Swapping side chains on a minibinder against a Cytophagales phosphohydrolase

An exposed leucine sits in the middle of this site, on a helix that also presents histidine, aspartate and glutamine. The target is a metal dependent phosphohydrolase from Cytophagales, possibly just one domain of it, and the binder is a 63-residue, three-helix miniprotein. All structures and binding outcomes here come from computation, and none is measured.

Target: MNFQKAKAYAITRLQQELPENLYYHGLHHTLDVCQSIEKLAIREHVQAEDLVILRTAGLYHDIGFVEQYQCNEPIACRIVRESLPYFDYTSTQIDIICKIILSTQIPQRPHTHLEMIMCDADLDYLGRDDFFEISRTLLKEWIEFGIINSTQEWNRKQISFFQQHHYYTLTARNLREPLKLKHLHELQRVLTS

Starting binder: MQERIRRRLMRSPRPLRGRYLFLYRRFLGDELFDEDFFDEDFDEDLYEDYREAEREYDRYYDR

Co-folded model of the target and the binder:
């Protein structure tokens, strides 16, 4: 696996081809998720080949947004299958990466340890101090793409999402669940005000 | 490249800009973020936010 070439390709496409109105799903989101992967992977004891697979999945997981907003994960997998063979990834490694990317579709459905780490990294922000600032960028993006029509609908969808979500890894549960719960209580308080 | 990154950064919410600038430097390389990047229409608050993001990174990965 030539990770440095795979990384350079993904970053170049995300920089040049992402729509300017992706306030949440920009390059910054991909890099933030990659940083969360590094933190989780260390504490989950991910090493060697599995770490390179997970890092690659992180870089590519949202690359489908260069083509379309809806159902972007299958498109990310197509881009992975078209590009990674040129960077010395095997068909087995590519299949694993695609399964990791597909597991991040909402609702999340991870089956493997690497898929659980990826899913927890993708939603790391729910339990962080920057949650509300980041969530406002997703609201702005959803309004722009016509997904939502009111802040009341947005608040209800956020509460429902928090109630259905759980972190899969012990690391993420210990690190993020307490503040995620505080955020849920804050969202419920705002709805009833 | 440098100009596109600056434009995306300045469209981000103000409290996030330091954290995102840190991420860009970490993953894209330091050479893209020279003094010219910081001098154009750049406020001192962004630089301070960047320095706080560096300290947060050390806390996240060194603990």
């Amino acid at each position: 696996m030539n990770f440095q070439k795979a990384k350079a390709y993904a970053i170049t496409r995300l920089q040049q081809e992402l729509p300017e109105n992706l306030y949440y799903h920009g390059l910054h989101h991909t890099l933030d998720v990659c940083q969360s992967i590094e933190k989780l992977a260390i504490r989950e004891h991910v090493q060697a080949e599995d770490l390179v697979i997970l890092r690659t999945a992180g870089l590519y997981h949202d690359i489908g947004f260069v083509e379309q907003y809806q159902c972007n994960e299958p498109i990310a997998c197509r881009i992975v299958r078209e590009s990674l063979p040129y960077f010395d990834y095997t068909s087995t490694q590519i299949d694993i990466i695609c399964k990791i990317i597909l597991s991040t579709q909402i609702p999340q459905r991870p089956h493997t340890h690497l898929e659980m780490i990826m899913c927890d990294a993708d939603l790391d922000y729910l339990g962080r101090d920057d949650f509300f600032e980041i969530s406002r960028t997703l609201l702005k993006e959803w309004i722009e793409f016509g997904i939502i029509n009111s802040t009341q609908e947005w608040n209800r969808k956020q509460i429902s999402f928090f109630q259905q979500h759980h972190y899969y890894t012990l690391t993420a549960r210990n690190l993020r669940e307490p503040l995620k719960l505080k955020h849920l209580h804050e969202l419920q308080r705002v709805l009833t005000s | 490249m440098q100009e596109r990154i600056r434009r995306r950064l300045m469209r981000s919410p103000r409290p996030l800009r330091g954290r995102y600038l840190f991420l860009y430097r970490r993953f894209l390389g330091d050479e893209l973020f020279d003094e010219d990047f910081f001098d154009e229409d750049f406020d001192e608050d962004l630089y301070e936010d960047y320095r706080e993001a560096e300290r947060e990174y050390d806390r996240y990965y060194d603990r």

Each design is compared with the parent sequence, meaning the best so far. Residues belong to the binder unless marked as the target's.

Design 1. P13V + Y24F + Y60F + Y61K is inferior by the score. F24 keeps the tyrosine's contacts with target L27, H28 and L31, and F60 extends from target K39 to E38 and I42. However, V13 loses target T137, and K61 leaves target K39 and I42. Replacing a ring with a positive charge beside a target lysine may hurt, though no swap is isolated.

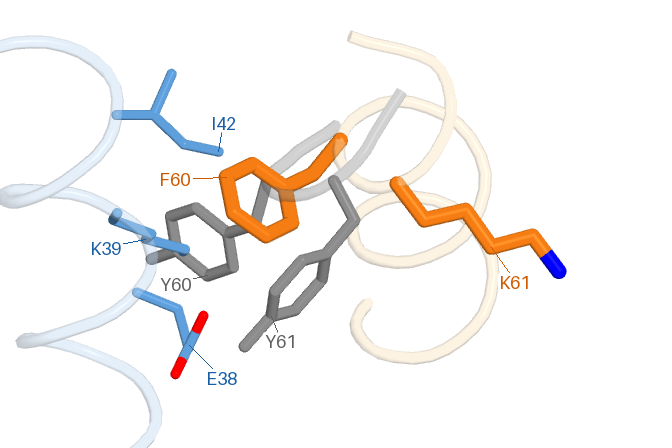
Y60F + Y61K near target E38, K39 and I42, with the old binder overlaid on the new pose; old side chains are gray, new ones orange and target residues blue. Each close-up shows one of several predicted models, with close polar atoms joined by dashes; only those that persist from model to model count as bonds in the text.

Design 2. F27L + Y57F + Y61Q + R63K underperforms in silico. On helix 2, F27 covers target L31, C34 and Q35, while the smaller leucine retains only L31 and the backbone hydrogen bond to target K7. Q61 gives up target K39 and only grazes I42. F57 settles against target Q35, and K63 loses a marginal contact. Reduced nonpolar coverage is a plausible cause.

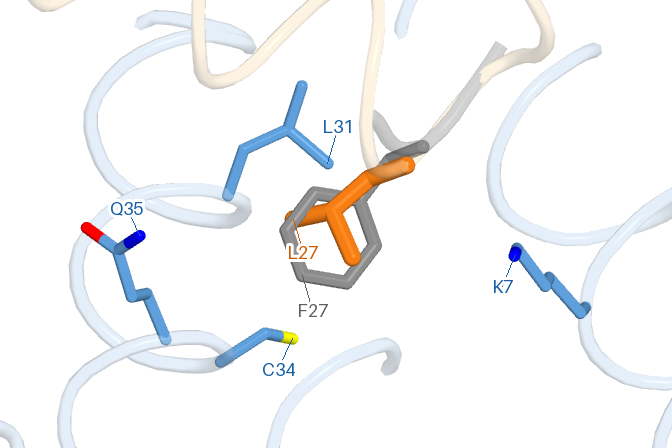
F27L with target K7, L31, C34 and Q35.

Design 3. R4E + F27Q + L28E + Y61L is predicted to be severely damaging. The model cannot place the binder reliably, so only the old contacts offer clues. F27 and L28 cover target L31, C34 and I11, a greasy patch that probably suits glutamine and glutamate poorly. The other two swaps may contribute.

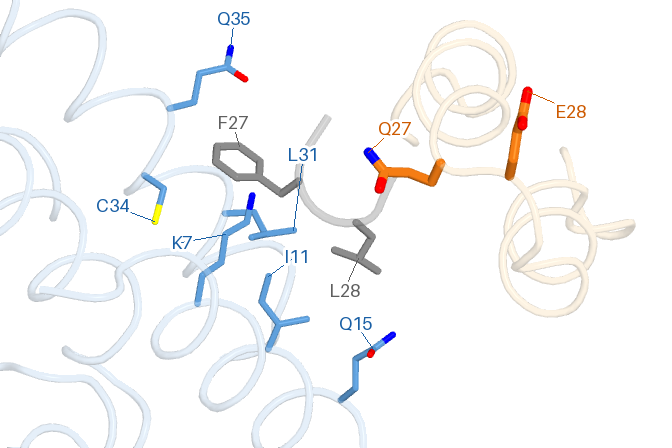
F27Q + L28E overlaid on the earlier pose, near target K7, I11, L31 and C34.

Design 4. R11E + R63K is predicted to be tolerated. R11 on helix 1 forms a salt bridge and a backbone hydrogen bond with target E20, whereas E11 puts like charges together. R8 picks up hydrogen bonds to the target backbone at E20 and L22, and R4 at L18, which may compensate. With no gain, the parent sequence stays.

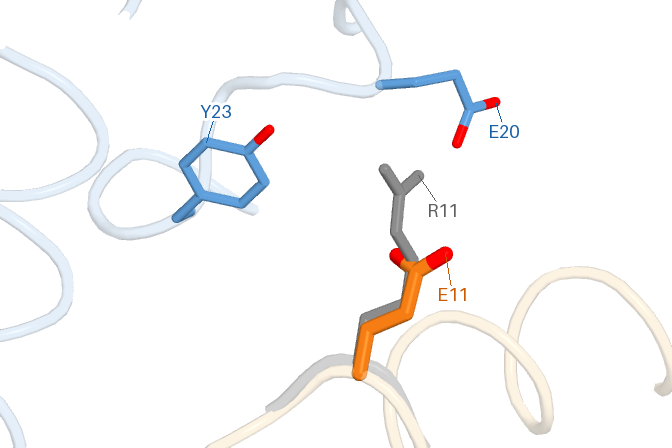
R11E beside target E20 and Y23.

Design 5. F38Y outperforms the parent sequence in silico and is carried forward. Neither ring at this loop position touches the target consistently, and the only new contact is between R4 and target Q15. The contacts do not really explain the gain.

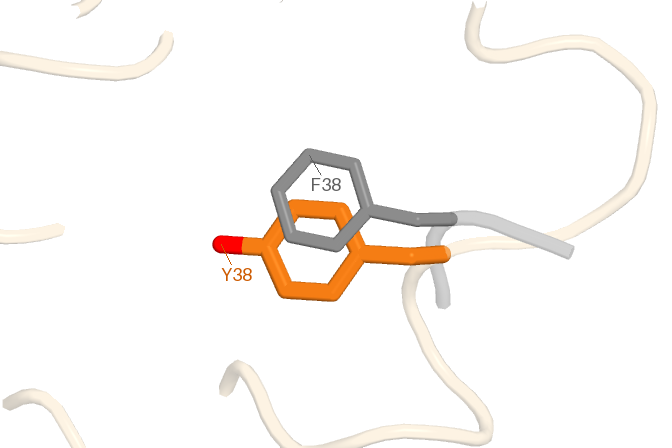
F38Y, with no target residue near enough to draw.

Design 6. L16R is far inferior by the score. L16, early in helix 2, nestles against target D130, E133 and I134. Arginine might seem suited to those acids, but it touches only D130 and forms no salt bridge, while P15 loses target E133. This spot apparently needs a compact nonpolar side chain that can reach the isoleucine.

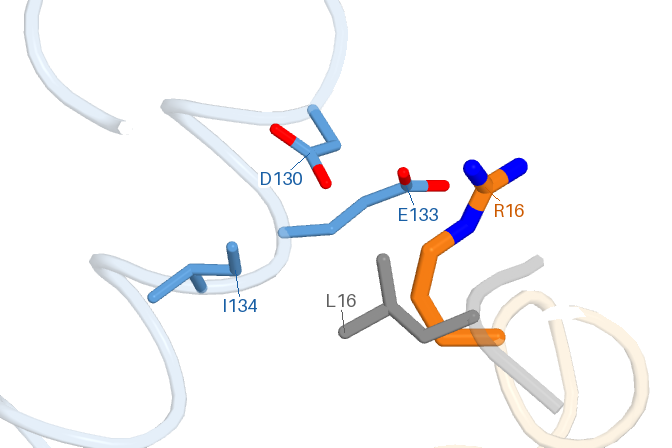
L16R with target D130, E133 and I134.

Design 7. S12L + Y61F is predicted to be advantageous, and both swaps enter the parent sequence. L12 reaches target H28, where serine has no lasting contact. F61 keeps the ring against target E38, K39 and I42 but drops the hydrogen bond to the K39 backbone, so the hydroxyl looks dispensable. Y20 also gains a hydrogen bond to target D32. This design alone cannot divide the credit.

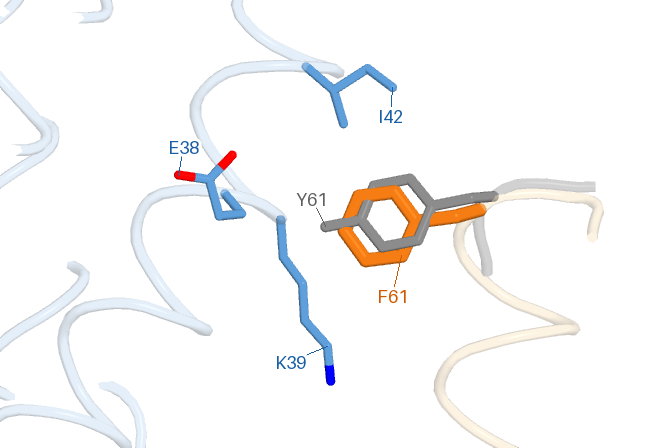
Y61F against target E38, K39 and I42.

Design 8. Y57F underperforms badly in silico. This helix 3 ring moves from target Q35 to K39 and L175. Elsewhere, L16 loses target D130, Y20 its hydrogen bond to target D32, and Y60 its bond to the target K39 backbone. The hydroxyl may help hold the pose, although F57 stays on target Q35 in design 2, so that shift is not inevitable.

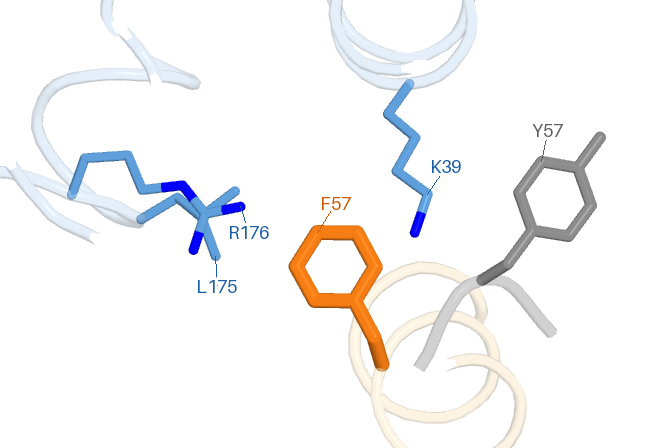
Y57F near target K39, L175 and R176, with the old binder overlaid on the new pose.

Design 9. M1Q + R4K + R8Q + Y47L is superior by the score, and all four are kept. R4 and R8 both give up salt bridges to target E20. K4 retains the hydrogen bond to the target Q15 backbone, and Q8 trades target L18 for a hydrogen bond to Q15. Q1 only brushes that residue, and position 47 stays off the interface. Helix 1 may sit better this way, with R11 now against target Y23, but no single swap can be credited.

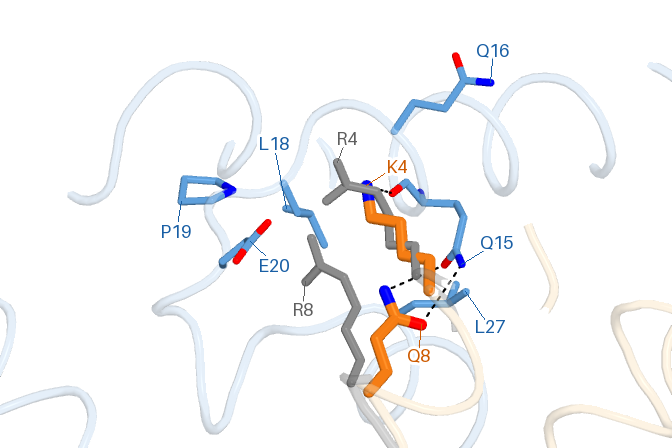
R4K + R8Q near target Q15, L18 and E20.

Design 10. With Q1G + R11Y + Y24T + Y60Q, the predicted damage is large. Threonine is too short to replace Y24 across target L27, H28 and L31, and only skims L31. Y11 loses the hydrogen bond to the target E20 backbone and the contact with target Y23. Q60 keeps target K39 but no longer lies along R43, and G1 touches nothing steadily. Several anchors weaken together, so blame is uncertain.

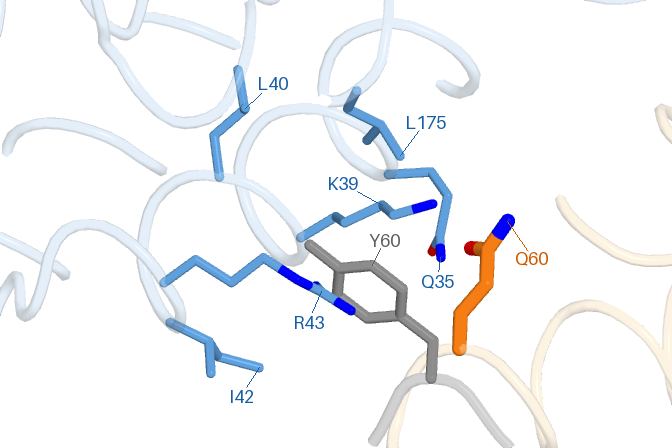
Y60Q near target K39, I42 and R43.

Design 11. R19D is neutral by the score and is not kept. R19 pairs with target D130 but also sits near the positive target R128. Aspartate exchanges both for a repulsion from D130. The mixed charges here may explain why the salt bridge is worth little overall.

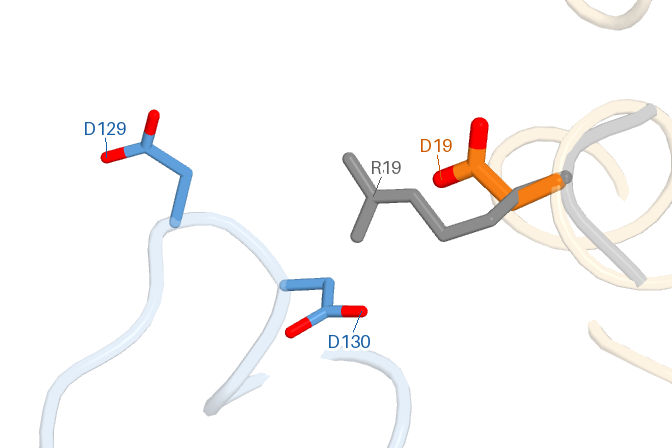
R19D beside target D129 and D130.

Design 12. Y20R performs on a par with the parent sequence in silico, so tyrosine stays. Like the ring, arginine lies against target H28 and D32. It adds a hydrogen bond to the former and a salt bridge to the latter, but nearby target R128 may cancel the benefit.

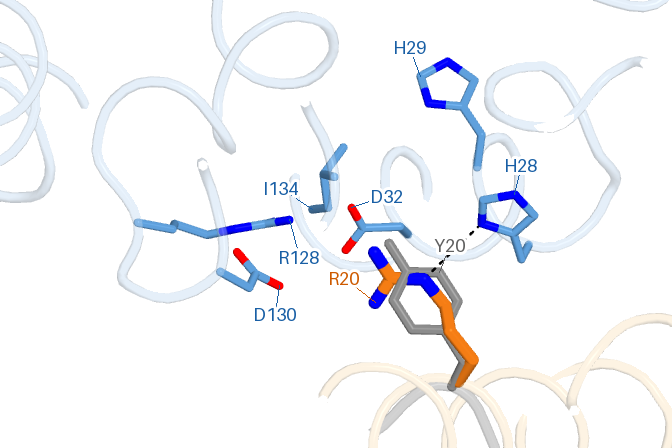
Y20R with target H28, D32 and R128.

Design 13. R19L + F27M + L28F + Y60M is markedly inferior by the score. M27 loses target C34 and the backbone hydrogen bond to target K7, while the bulkier F28 spreads from target I11 to Q15 and L27. M60 keeps contact with target K39 but loses R43 and both hydrogen bonds. L19 drops its salt bridge, which design 11 suggests is expendable. The other three are likelier culprits, hinting that shape matters as well as greasiness.

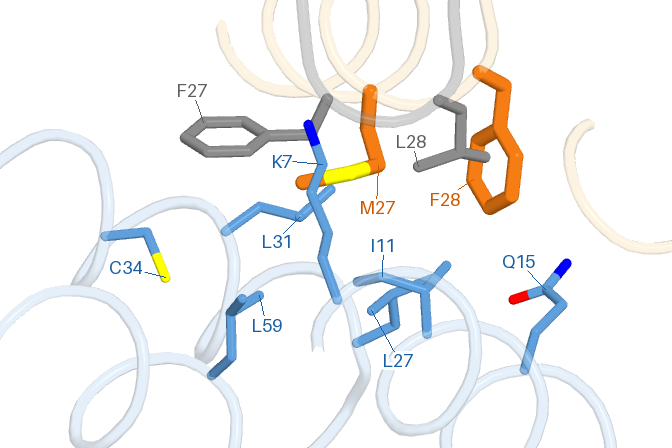
F27M + L28F near target K7, I11, Q15, L27, L31 and C34.

Design 14. L12A makes no clear difference in silico and is not adopted. The contact with target H28 disappears, as does the hold of Y20 on target D32. Neither seems essential, which hints that Y61F matters more in design 7.

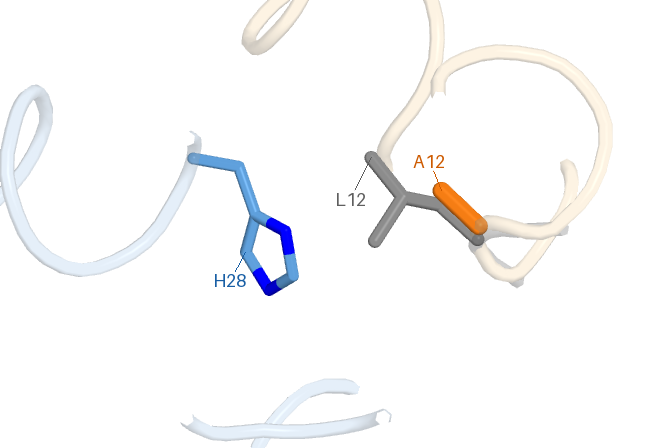
L12A beside target H28.

Design 15. For L23I + R26Y, the prediction is a tie, leaving the parent sequence unchanged. Isoleucine preserves the contacts with target L31, D32 and Q35, as suits a similar nonpolar side chain. Y26 loses the arginine's hydrogen bond to target Q35 and salt bridge to target E38. A new hydrogen bond from R19 to target Q35 may offset that.

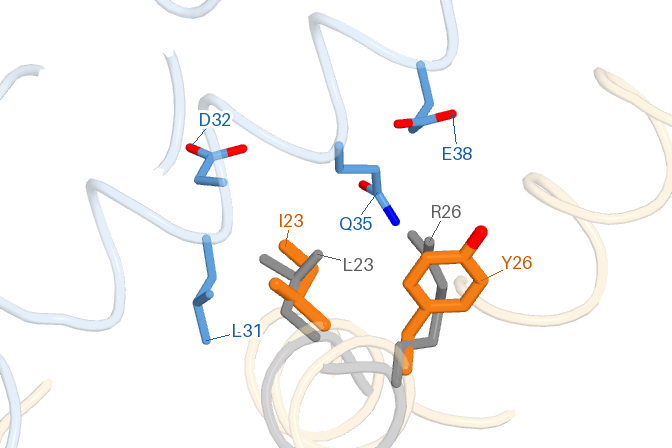
L23I + R26Y with target L31, D32, Q35 and E38.

Design 16. R11L + Y20N + L23K + R26H is predicted to be highly damaging, and no trustworthy pose emerges. Positions 11, 20 and 26 each accept a swap in earlier designs, albeit different ones. That casts suspicion on L23K, which would put a charge against target L31, though the shortened side chain at 20 could also matter.

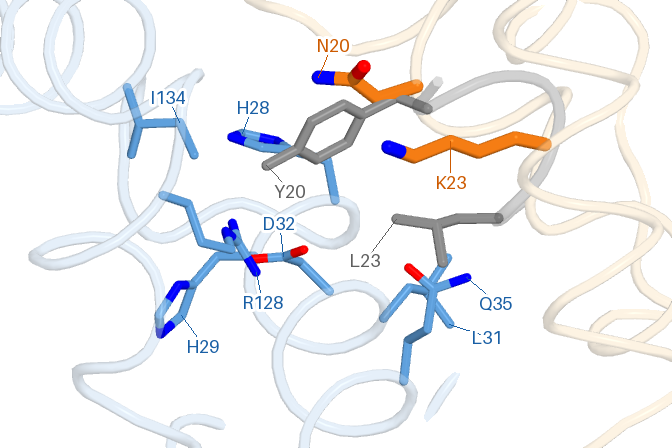
Y20N + L23K near target H28, L31, D32 and Q35.

The best sequence is design 9, which carries M1Q + R4K + R8Q + S12L + F38Y + Y47L + Y61F. It is far superior to the start by the score, and its interface is predicted with confidence.

Final binder: QQEKIRRQLMRLPRPLRGRYLFLYRRFLGDELFDEDFYDEDFDEDLLEDYREAEREYDRYFDR

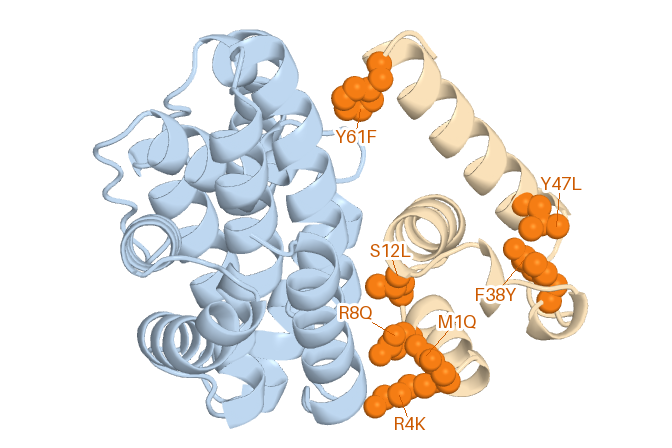
The final complex, with the target pale blue, the binder pale orange and side chains that differ from the start as orange spheres.

The predictions favor a well-fitted, largely nonpolar face on helix 2. That means leucine at 16 against target I134, leucine or isoleucine at 23 and rings at 24 and 27 around target L31, and leucine at 28 against target I11. On helix 3, they favor tyrosine at 57 by target Q35, tyrosine at 60 along target K39 and R43, and phenylalanine at 61 against target I42. On helix 1, K4 and Q8 hydrogen bond to target Q15. Outside the single swaps at 16 and 57, these preferences rest on combined changes.

Position 20 accepts tyrosine or arginine, while 11, 12, 19 and 26 look more forgiving, and individual salt bridges appear to count for little. The predictions argue against arginine at 16 and phenylalanine at 57 and, less directly, against shrinking the interface rings or putting polar or charged side chains at 23, 27, 28 or 61.